# Reading a nanobody interface on a Thermocrinis SCP2 domain protein

The target, an SCP2 domain-containing protein from Thermocrinis: MLKATSEDIKIELRALAHKLEEGHREKLTKISPPILVAIELPHSFEKVLFLVGEGKIKEVHQEDISDSKIYLGYREFKRLLEKPQRILQYIASGRVRIKGDLRRVLSSLEVLSE

The starting binder, a 116-residue nanobody: QVQLQESGGGLVQAGGSLRLSCVASGRISSRYLMVWFRQAPGKERKFVAAIYETSTDYAESVKGRFTISRDNAKNTVHLQMNSLKPEDTAVYYCHSISNNPEDEYWGKGTQVTVSS

Predicted starting complex, target first:
């Protein structure tokens, strides 16, 4: 198995964002205001930032664009795509961190998991 | 401000049951993620179960044996523990999580001891 580079992971995340946006456009319109999803890369302090809501998943470059933010590692992100119910355990254990309104973030993620 | 008080711990033989309660002095609302953790002697504190509104999740080691529930009228969260094993011996802590780290509250813990 080849080790993924930061660039390989960024390419994958951008492709996933595009695919999720196309597959969930109507659900994404229900998320307003948008939430910030910050995905931390496994071997650096780099993050890839997505603004999620209002029909879009848009890569952004500044964290202060939204009052409601979710921070997670790339590994946790991939696991949550497969098993979204794990979000409660990950928040409880500190593996997923939320800044701003917990209820807004969790309700937004629930919309996407429907 | 929320203060949490656990109760219901004790000594029980393997295969037995216990029901833990966590009473909050402030209002437990749908805005709080309520969590049970446990810590065995000399080990790290570990996640047991969580509830947010009607959604629940469990550690694999307790799934099917433990049930978390909430009674908002009494500001209480419960952990029903069935089919207890010696490996469940620990201090059990109630924990609440809301919007910011300053709103994180911990109870003092209740001892559960399961004899073989």
């Amino acid at each position: 198995m080849l080790k993924a580079t930061s660039e390989d992971i960024k390419i994958e995340l951008r492709a996933l964002a595009h695919k999720l946006e196309e597959g969930h456009r109507e659900k994404l319109t229900k998320i307003s205001p948008p939430i910030l999803v910050a995905i931390e890369l496994p071997h650096s302090f780099e993050k890839v930032l997505f603004l999620v809501g209002e029909g879009k998943i848009k890569e952004v470059h500044q964290e202060d664009i939204s009052d409601s933010k979710i921070y997670l590692g790339y590994r946790e992100f991939k696991r949550l795509l497969e098993k979204p119910q794990r979000i409660l355990q990950y928040i409880a254990s500190g593996r997923v961190r939320i800044k701003g309104d917990l209820r807004r973030v969790l309700s937004s993620l629930e919309v996407l998991s429907e | 401000q929320v203060q949490l008080q656990e109760s219901g711990g004790g000594l029980v033989q393997a295969g037995g049951s216990l029901r833990l309660s966590c009473v909050a002095s402030g209002r437990i609302s749908s805005r709080y993620l309520m969590v049970w953790f446990r810590q065995a002697p000399g080990k790290e504190r570990k996640f047991v179960a969580a509830i947010y509104e009607t959604s629940t999740d469990y550690a694999e080691s307790v799934k099917g044996r433990f049930t978390i529930s909430r009674d908002n009228a009494k500001n209480t969260v419960h952990l029903q523990m069935n089919s207890l094993k010696p490996e469940d011996t620990a201090v059990y802590y109630c924990h609440s999580i809301s919007n910011n780290p300053e709103d994180e509250y911990w109870g003092k813990g209740t001892q559960v001891t399961v004899s073989s």

The site spans two helical stretches of the target, P84 to A92 and L102 to S113, with loop residues K83, G100 and D101. It mixes nonpolar side chains, such as L88, I91 and L106, with charged ones, such as R86, R103 and E110. At the start, the nanobody meets the target through its three CDR loops and several framework residues, including F37 and F47 against target A92.

All structures and binding outcomes here are predicted by computation, and none is measured. Residues are numbered sequentially along each chain, without an antibody numbering scheme. Each trial edits the working design, the best so far, and is compared with it.

## The CDR loops and the edges of the site

Problem 1. Binder R31, in CDR1, only grazes target L102 and R103. What does R31->W do?

Solution. Predicted binding is stronger, and W31 joins the working design. The tryptophan makes no steady contact with the target, so new packing does not explain the gain. Removing a positive charge near target R103 may relieve repulsion.

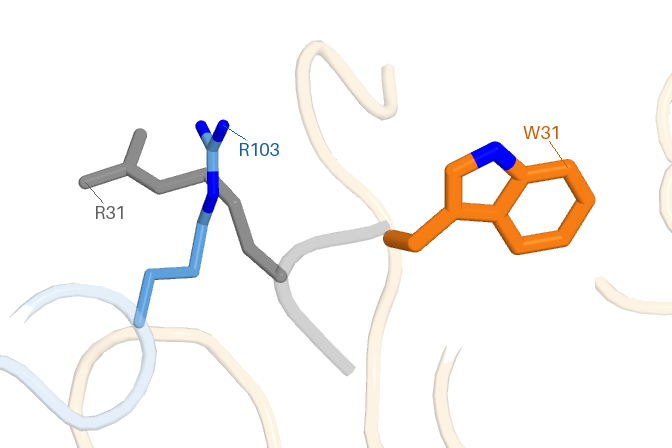
Binder edit R31->W near target R103, with the old side chain gray, the new one orange and target residues blue. Only one of the repeated predictions is pictured each time, with dashes for its possible hydrogen bonds; the text follows the consensus of the predictions, so the two can differ.

Problem 2. Binder S30, in CDR1, has no steady target contact, while N99, in CDR3, hydrogen-bonds to target D101 and the backbone of L102 and R103. How do S30->E and N99->A fare together?

Solution. Predicted affinity falls sharply, and neither edit is kept. Binder E30 also makes no steady contact, and A99 merely brushes target G100 and L102, although binder W31 now rests on target R103. The lost hydrogen bonds are the likely cost, but the paired edits cannot be separated.

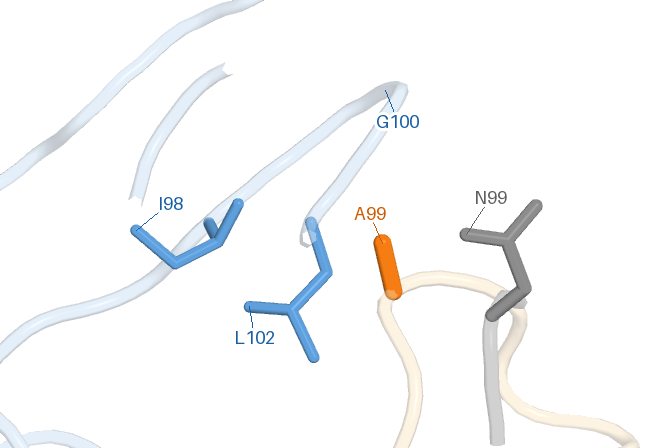
Binder edit N99->A beside target I98, G100 and L102.

Problem 3. Binder E53, in CDR2, makes no lasting contact with the target. What follows from E53->S?

Solution. The predicted effect is positive, and S53 is carried forward. The serine has no steady contact either, but binder W31 settles against target R103, and binder Y52 against target L102. The benefit seems indirect, perhaps from shedding a negative charge on the loop that faces target E110.

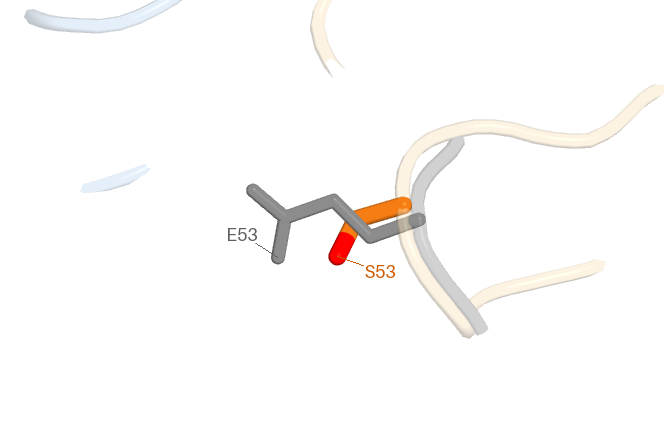
Binder edit E53->S, with no target residue close enough to be drawn.

Problem 4. Binder W31 now lies against target R103. What happens with W31->Y?

Solution. Predicted binding is weaker, so W31 stays. Tyrosine touches the same arginine, and the contacts alone do not explain the difference. Tryptophan's broader ring may be the better partner for arginine's flat, positively charged end.

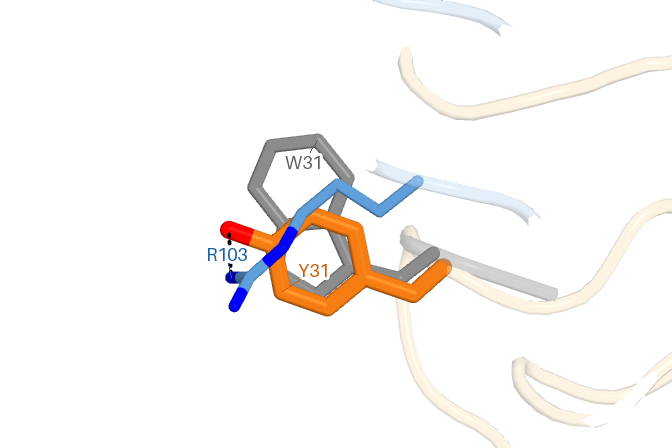
Binder edit W31->Y beside target R103.

Problem 5. Binder D57, in CDR2, contacts target Q85 and R86 and forms a salt bridge with the latter. What is the effect of D57->G?

Solution. The edit is computed to be highly unfavorable and is dropped. Glycine only skims target L88. Binder Y52 and S55 find new hydrogen bonds, but Y52 leaves target L102, and binder N99 loses its bonds to target D101 and L102. Removing the side chain probably takes away a support for the loop, with effects across the interface.

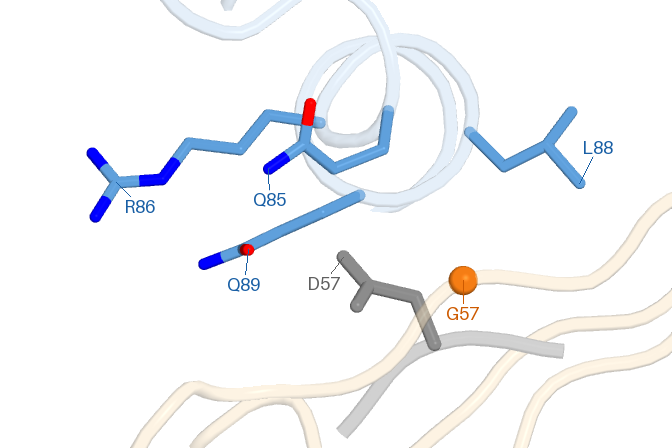
Binder edit D57->G among target Q85, R86, L88 and Q89.

Problem 6. Binder Y58, in CDR2, lightly touches target R86, and binder N100, in CDR3, lightly touches target G100. What comes of Y58->R with N100->D?

Solution. Predicted affinity falls, and the working design is unchanged. Binder R58 grazes target Q89, while D100 has no steady partner. Binder Y52, N99 and P101 each lose a contact with target L102, and binder K63 comes near the like charge of target K83. These indirect changes may account for the decline, with neither edit singled out.

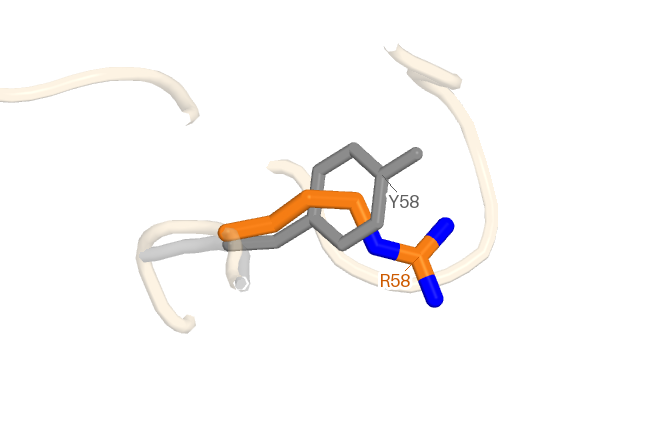
Binder edit Y58->R, with no target residue near enough to be drawn.

## The nonpolar center and its surroundings

Problem 7. Binder A50, in CDR2, just reaches target L88. How does A50->I fare?

Solution. The predicted effect is strongly negative, and A50 is retained. The variant cannot be placed on the target with confidence, so its contacts are unknown. A branched side chain may be too bulky here, since a light contact need not mean spare room.

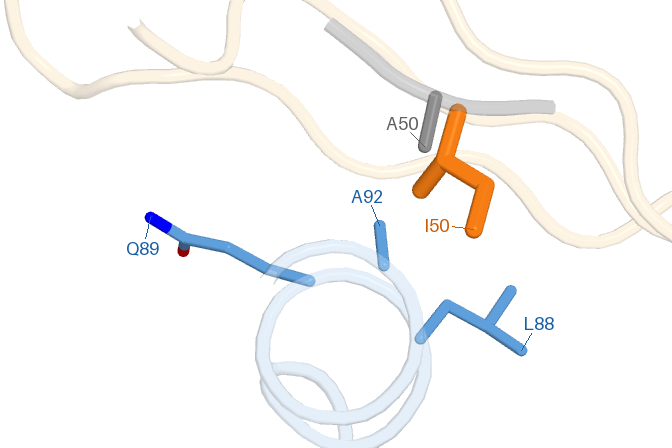
Binder edit A50->I near target L88, Q89 and A92.

Problem 8. With S53 in place and binder W31 resting on target R103, what does the reversal W31->R do?

Solution. Predicted binding is much weaker, and W31 remains. Arginine still touches target R103, but brings two positive charges together. Binder N99 loses its hydrogen bonds to the target backbone, and a few new packing contacts do not compensate. The predicted order of tryptophan, tyrosine, then arginine suggests that this position suits a large, uncharged ring.

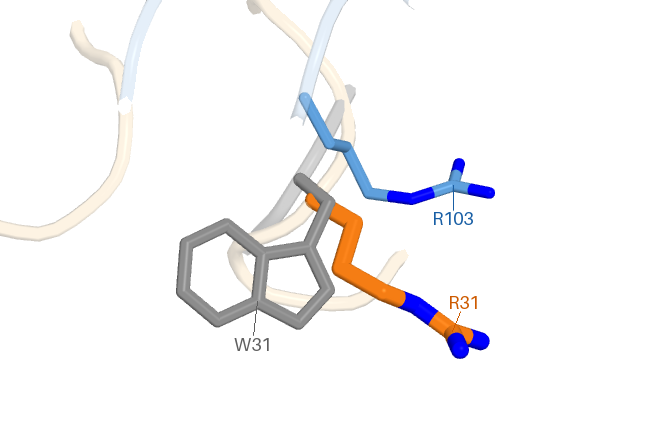
Binder edit W31->R beside target R103.

Problem 9. Binder Y52, in CDR2, covers target L88, L102 and L106, while I97, in CDR3, brushes target I91, A92 and L102. What is the result of Y52->T plus I97->P?

Solution. The pair is computed to be very unfavorable and is discarded. No reliable binding arrangement emerges. Threonine is probably too short to cover three leucines, and proline could distort CDR3, so either edit might be responsible.

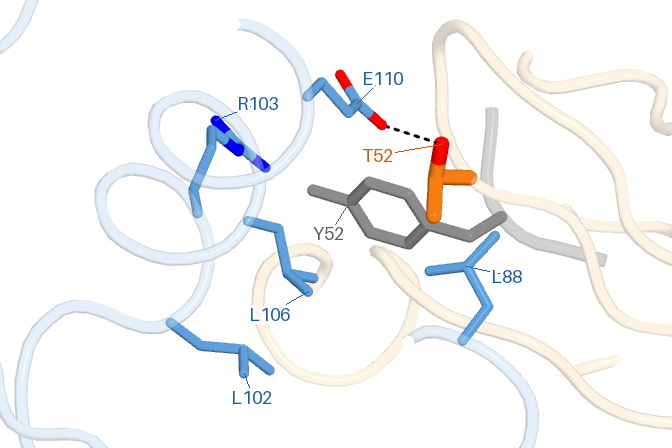
Binder edit Y52->T near target L88, L102, R103, L106 and E110.

Problem 10. Binder L33, in CDR1, nestles against target L88 and I91, and S98, in CDR3, grazes target L102. What do L33->P and S98->F do together?

Solution. Predicted affinity falls steeply, and both edits are set aside. The model is unsure where this variant sits. Proline may disturb the backbone and forfeit leucine's nonpolar fit, or phenylalanine may crowd the interface.

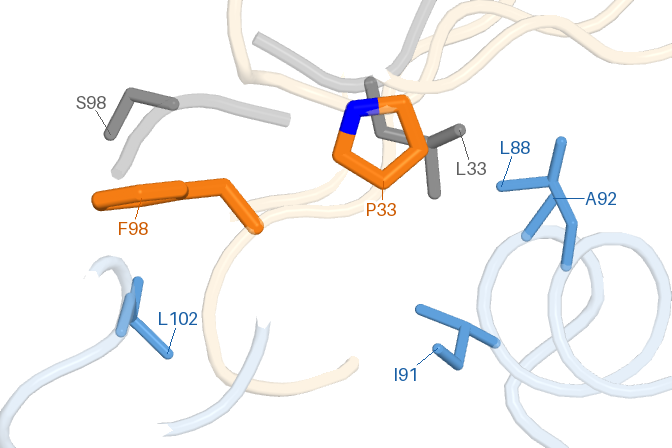
Binder edits L33->P and S98->F near target L88, I91, A92 and L102.

Problem 11. Binder V35, in CDR1, touches target A92, and P101, in CDR3, lies against target I98 and L102. How does V35->F combined with P101->L turn out?

Solution. Predicted binding is far weaker, so the working design stands. The nanobody shifts: its F35 meets target I65 and its L101 brushes target K58, both outside the original site. Binder W31, F47 and Y52 lose contacts with target R103, A92 and L102, respectively. The ring may not fit against the target helix, though losing proline's rigidity could also matter.

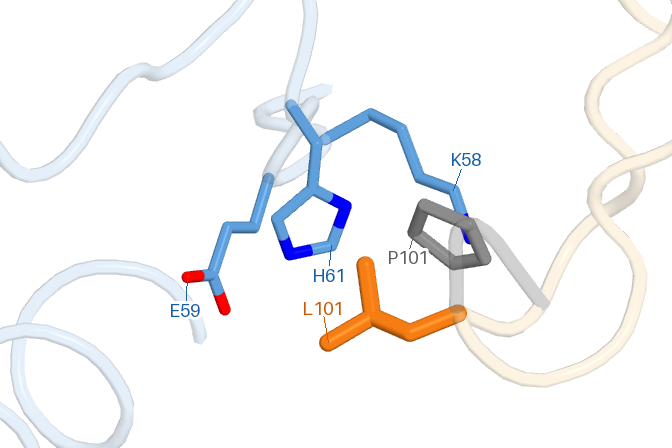
Binder edit P101->L with target K58, E59 and H61.

## CDR2 and its neighbors across the helices

Problem 12. In CDR2, binder S55 skims target L88, while D57 contacts target Q85 and forms its salt bridge with R86. What follows from S55->W with D57->I?

Solution. Predicted affinity rises, and both edits enter the working design. Binder W55 spreads over target P84, Q85, L109 and E110, and I57 fits against target K83, Q85, R86, L88 and Q89. Binder S53 gains a hydrogen bond to target E110.

The broader packing, probably helped by the carbon-rich stems of the polar target residues, appears to outweigh several costs. The salt bridge is gone, binder Y52 and P101 leave target L102, and binder K63 lies near the like charge of target K83. This trial alone cannot divide the credit between the edits.

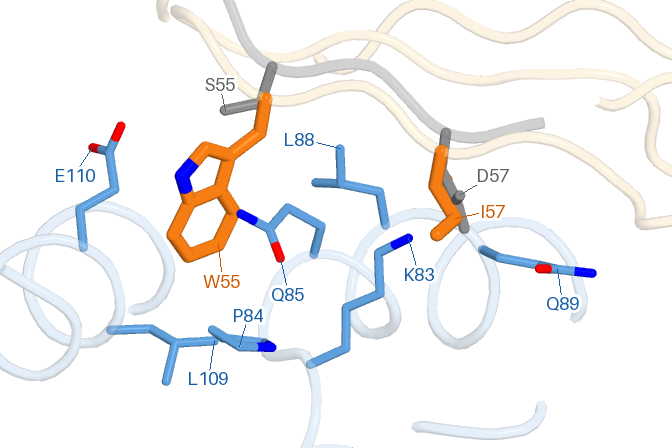
Binder edits S55->W and D57->I among target K83, P84, Q85, L88, Q89, L109 and E110.

Problem 13. Binder L33 contacts target L88 and I91, and binder Y52 now lies along target L88, L106 and E110. What is the effect of L33->Y and Y52->F?

Solution. The predicted effect is heavily negative, and neither is adopted. The complex has no dependable modelled arrangement. Tyrosine could overfill leucine's space, or the hydroxyl removed at binder position 52 could matter.

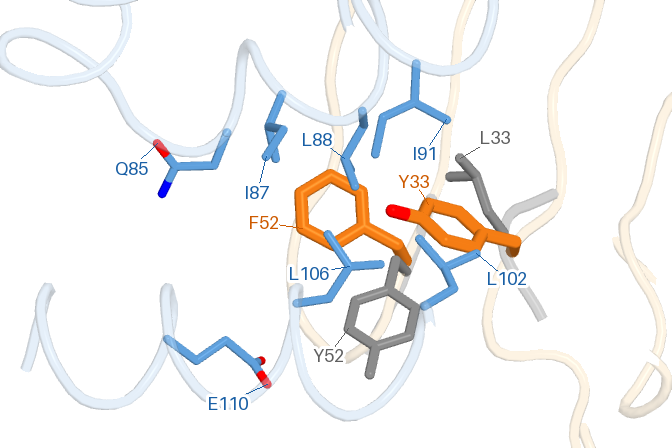
Binder edits L33->Y and Y52->F near target L88, I91, L102, L106 and E110.

Problem 14. Binder L33 still sits against target L88 and I91. What does L33->K do by itself?

Solution. It is computed to be strongly unfavorable, so L33 stays. Again the nanobody cannot be positioned reliably. Burying a charge against two nonpolar side chains is probably costly. This single edit shows that the position is sensitive, as the paired trials with proline and tyrosine could only suggest.

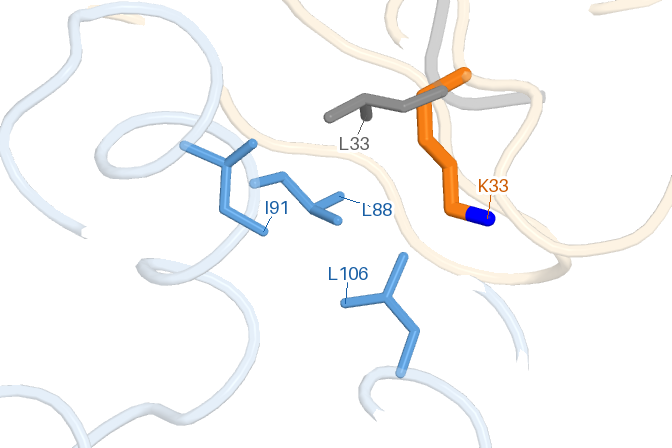
Binder edit L33->K near target L88, I91 and L106.

Problem 15. Binder W55 covers target P84, Q85, L109 and E110, and binder I57 touches target K83, Q85, R86, L88 and Q89. How do W55->R and I57->N fare?

Solution. Predicted binding is weaker, and the pair is not kept. Binder R55 only brushes target L88, L106 and E110, and N57 only brushes target Q85, R86, L88 and Q89. The hydrogen bond from binder S53 to target E110 disappears. Binder P101 regains target L102 and binder K63 moves away from target K83, but the looser packing likely costs more.

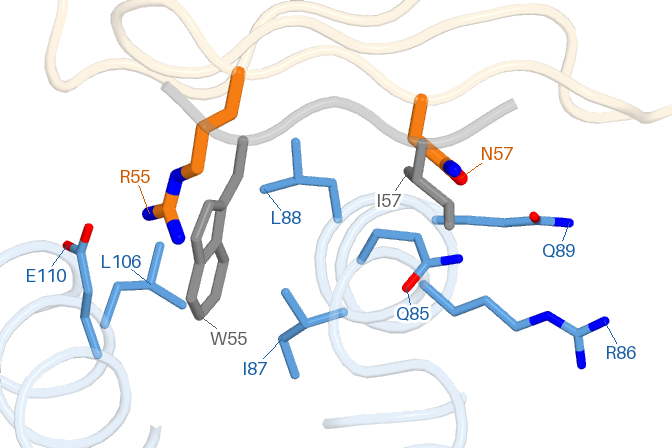
Binder edits W55->R and I57->N among target Q85, R86, L88, Q89, L106 and E110.

Problem 16. Binder I57 lies against target K83, Q85, R86, L88 and Q89. What happens with I57->R alone?

Solution. Predicted affinity falls a long way, and I57 is retained. Arginine keeps only target Q85 and L88. Although some new contacts form nearby, binder Y52 loses target L88, S53 loses target E110, and W55 loses target P84. A long, positive side chain probably suits the neighborhood of target K83 and R86 poorly, whereas aspartate offered an opposite charge and isoleucine offers compact packing.

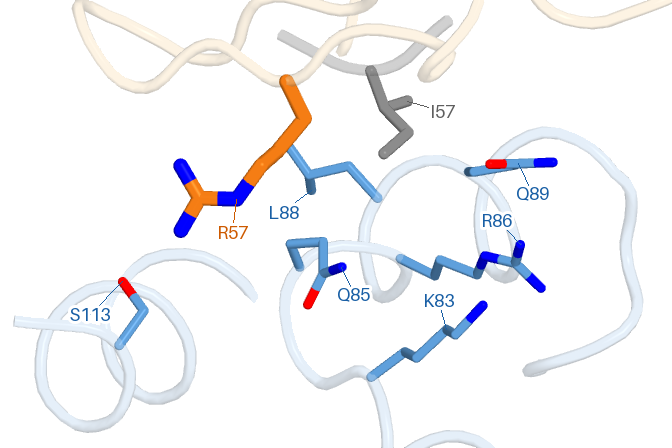
Binder edit I57->R among target K83, Q85, R86, L88, Q89 and S113.

Problem 17. Binder S53 hydrogen-bonds to target E110. What does S53->K do?

Solution. Predicted binding is about the same, so S53 stays. Lysine lies against target E110 and forms a salt bridge with it. That attraction may be offset by the cost of shedding water and fixing a flexible side chain in place.

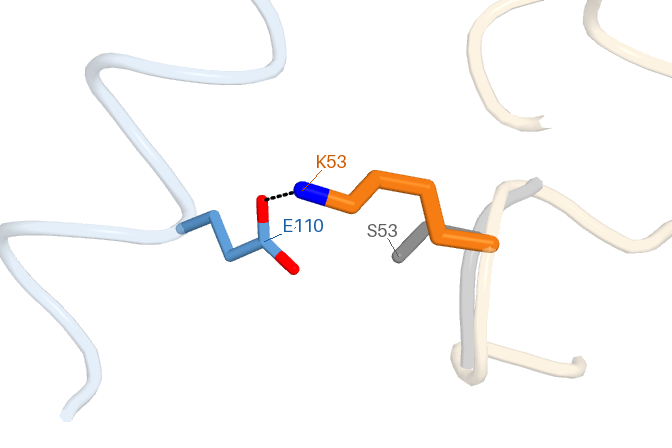
Binder edit S53->K beside target E110.

Problem 18. Binder W55 rests on target P84, Q85, L109 and E110. What is the outcome of W55->S, with binder I57 left in place?

Solution. The predicted effect is severely negative, and W55 is kept. The model no longer finds a convincing placement. This isolates the tryptophan as important when I57 is present, probably because its ring bridges the two target helices. Serine was tolerated alongside binder D57, so the two positions appear to depend on each other.

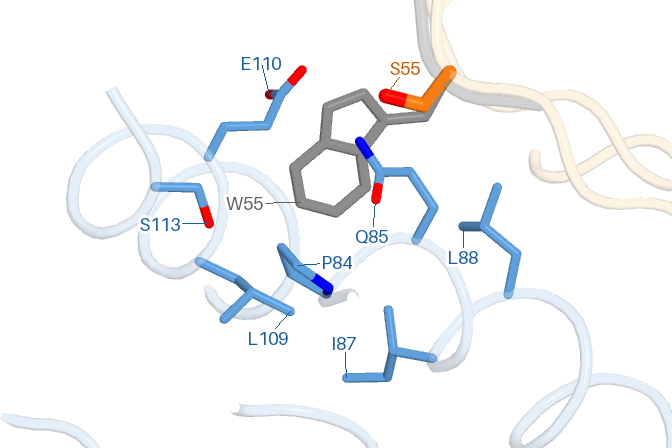
Binder edit W55->S near target P84, Q85, I87, L88, L109, E110 and S113.

## CDR3 at the target loop

Problem 19. Binder N99 sits against target D101 and hydrogen-bonds to both it and the backbone of target R103. What does N99->R do?

Solution. Predicted binding is much weaker, and N99 remains. The variant's position is too uncertain to assign contacts. Arginine could in principle pair with target D101, but it is probably too long to reproduce asparagine's close hydrogen bonds, and it brings positive charge toward target R103. The earlier loss with alanine, in a paired trial, also fits a need for a short polar side chain.

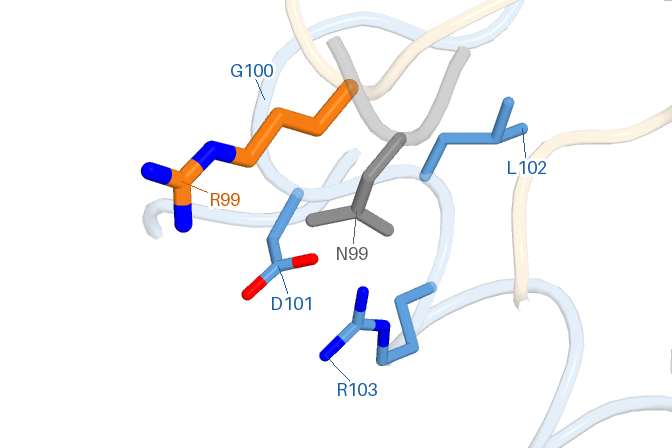
Binder edit N99->R near target G100, D101, L102 and R103.

## What this target asks of a binder

The best design overall comes from trial 12 and carries R31->W, E53->S, S55->W and D57->I. Its predicted binding is far stronger than that of the starting nanobody, and its interface is modelled with confidence.

Its sequence: QVQLQESGGGLVQAGGSLRLSCVASGRISSWYLMVWFRQAPGKERKFVAAIYSTWTIYAESVKGRFTISRDNAKNTVHLQMNSLKPEDTAVYYCHSISNNPEDEYWGKGTQVTVSS

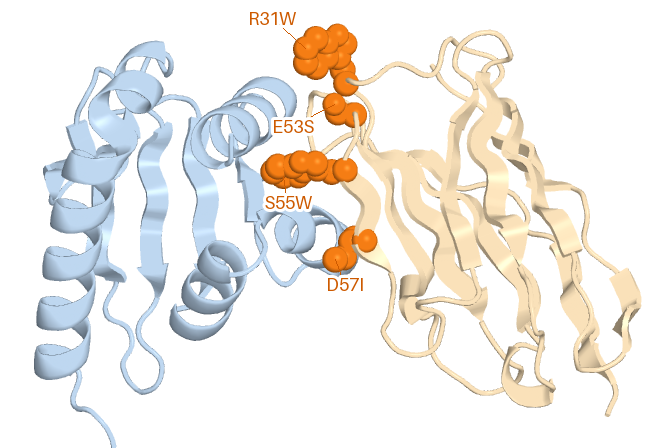
The whole final complex, with the target pale blue, the binder pale orange and the side chains that differ from the start as orange spheres.

At the center, the predictions favor a close nonpolar fit: binder L33 against target L88 and I91, a small residue at binder position 50, and binder Y52 across target L88, L106 and E110. Binder V35, F37, F47 and I97 surround target A92. Of these, Y52, V35 and I97 are edited only in pairs, and F37 and F47 not at all, so their individual needs are less certain.

Around that center, the predictions favor tryptophan at binder position 31 against target R103, and tryptophan at 55 together with isoleucine at 57, covering the start of the first helical stretch and reaching target L109 and E110. Binder position 53 accepts serine or lysine beside target E110, while position 99 favors asparagine for its hydrogen bonds at target D101 and R103.

The predictions argue against arginine at binder positions 31, 57 and 99, all near positive target residues, and against glutamate at 53. They also disfavor charge at 33, extra bulk at 50, glycine at 57 and a small side chain at 55 once I57 is present.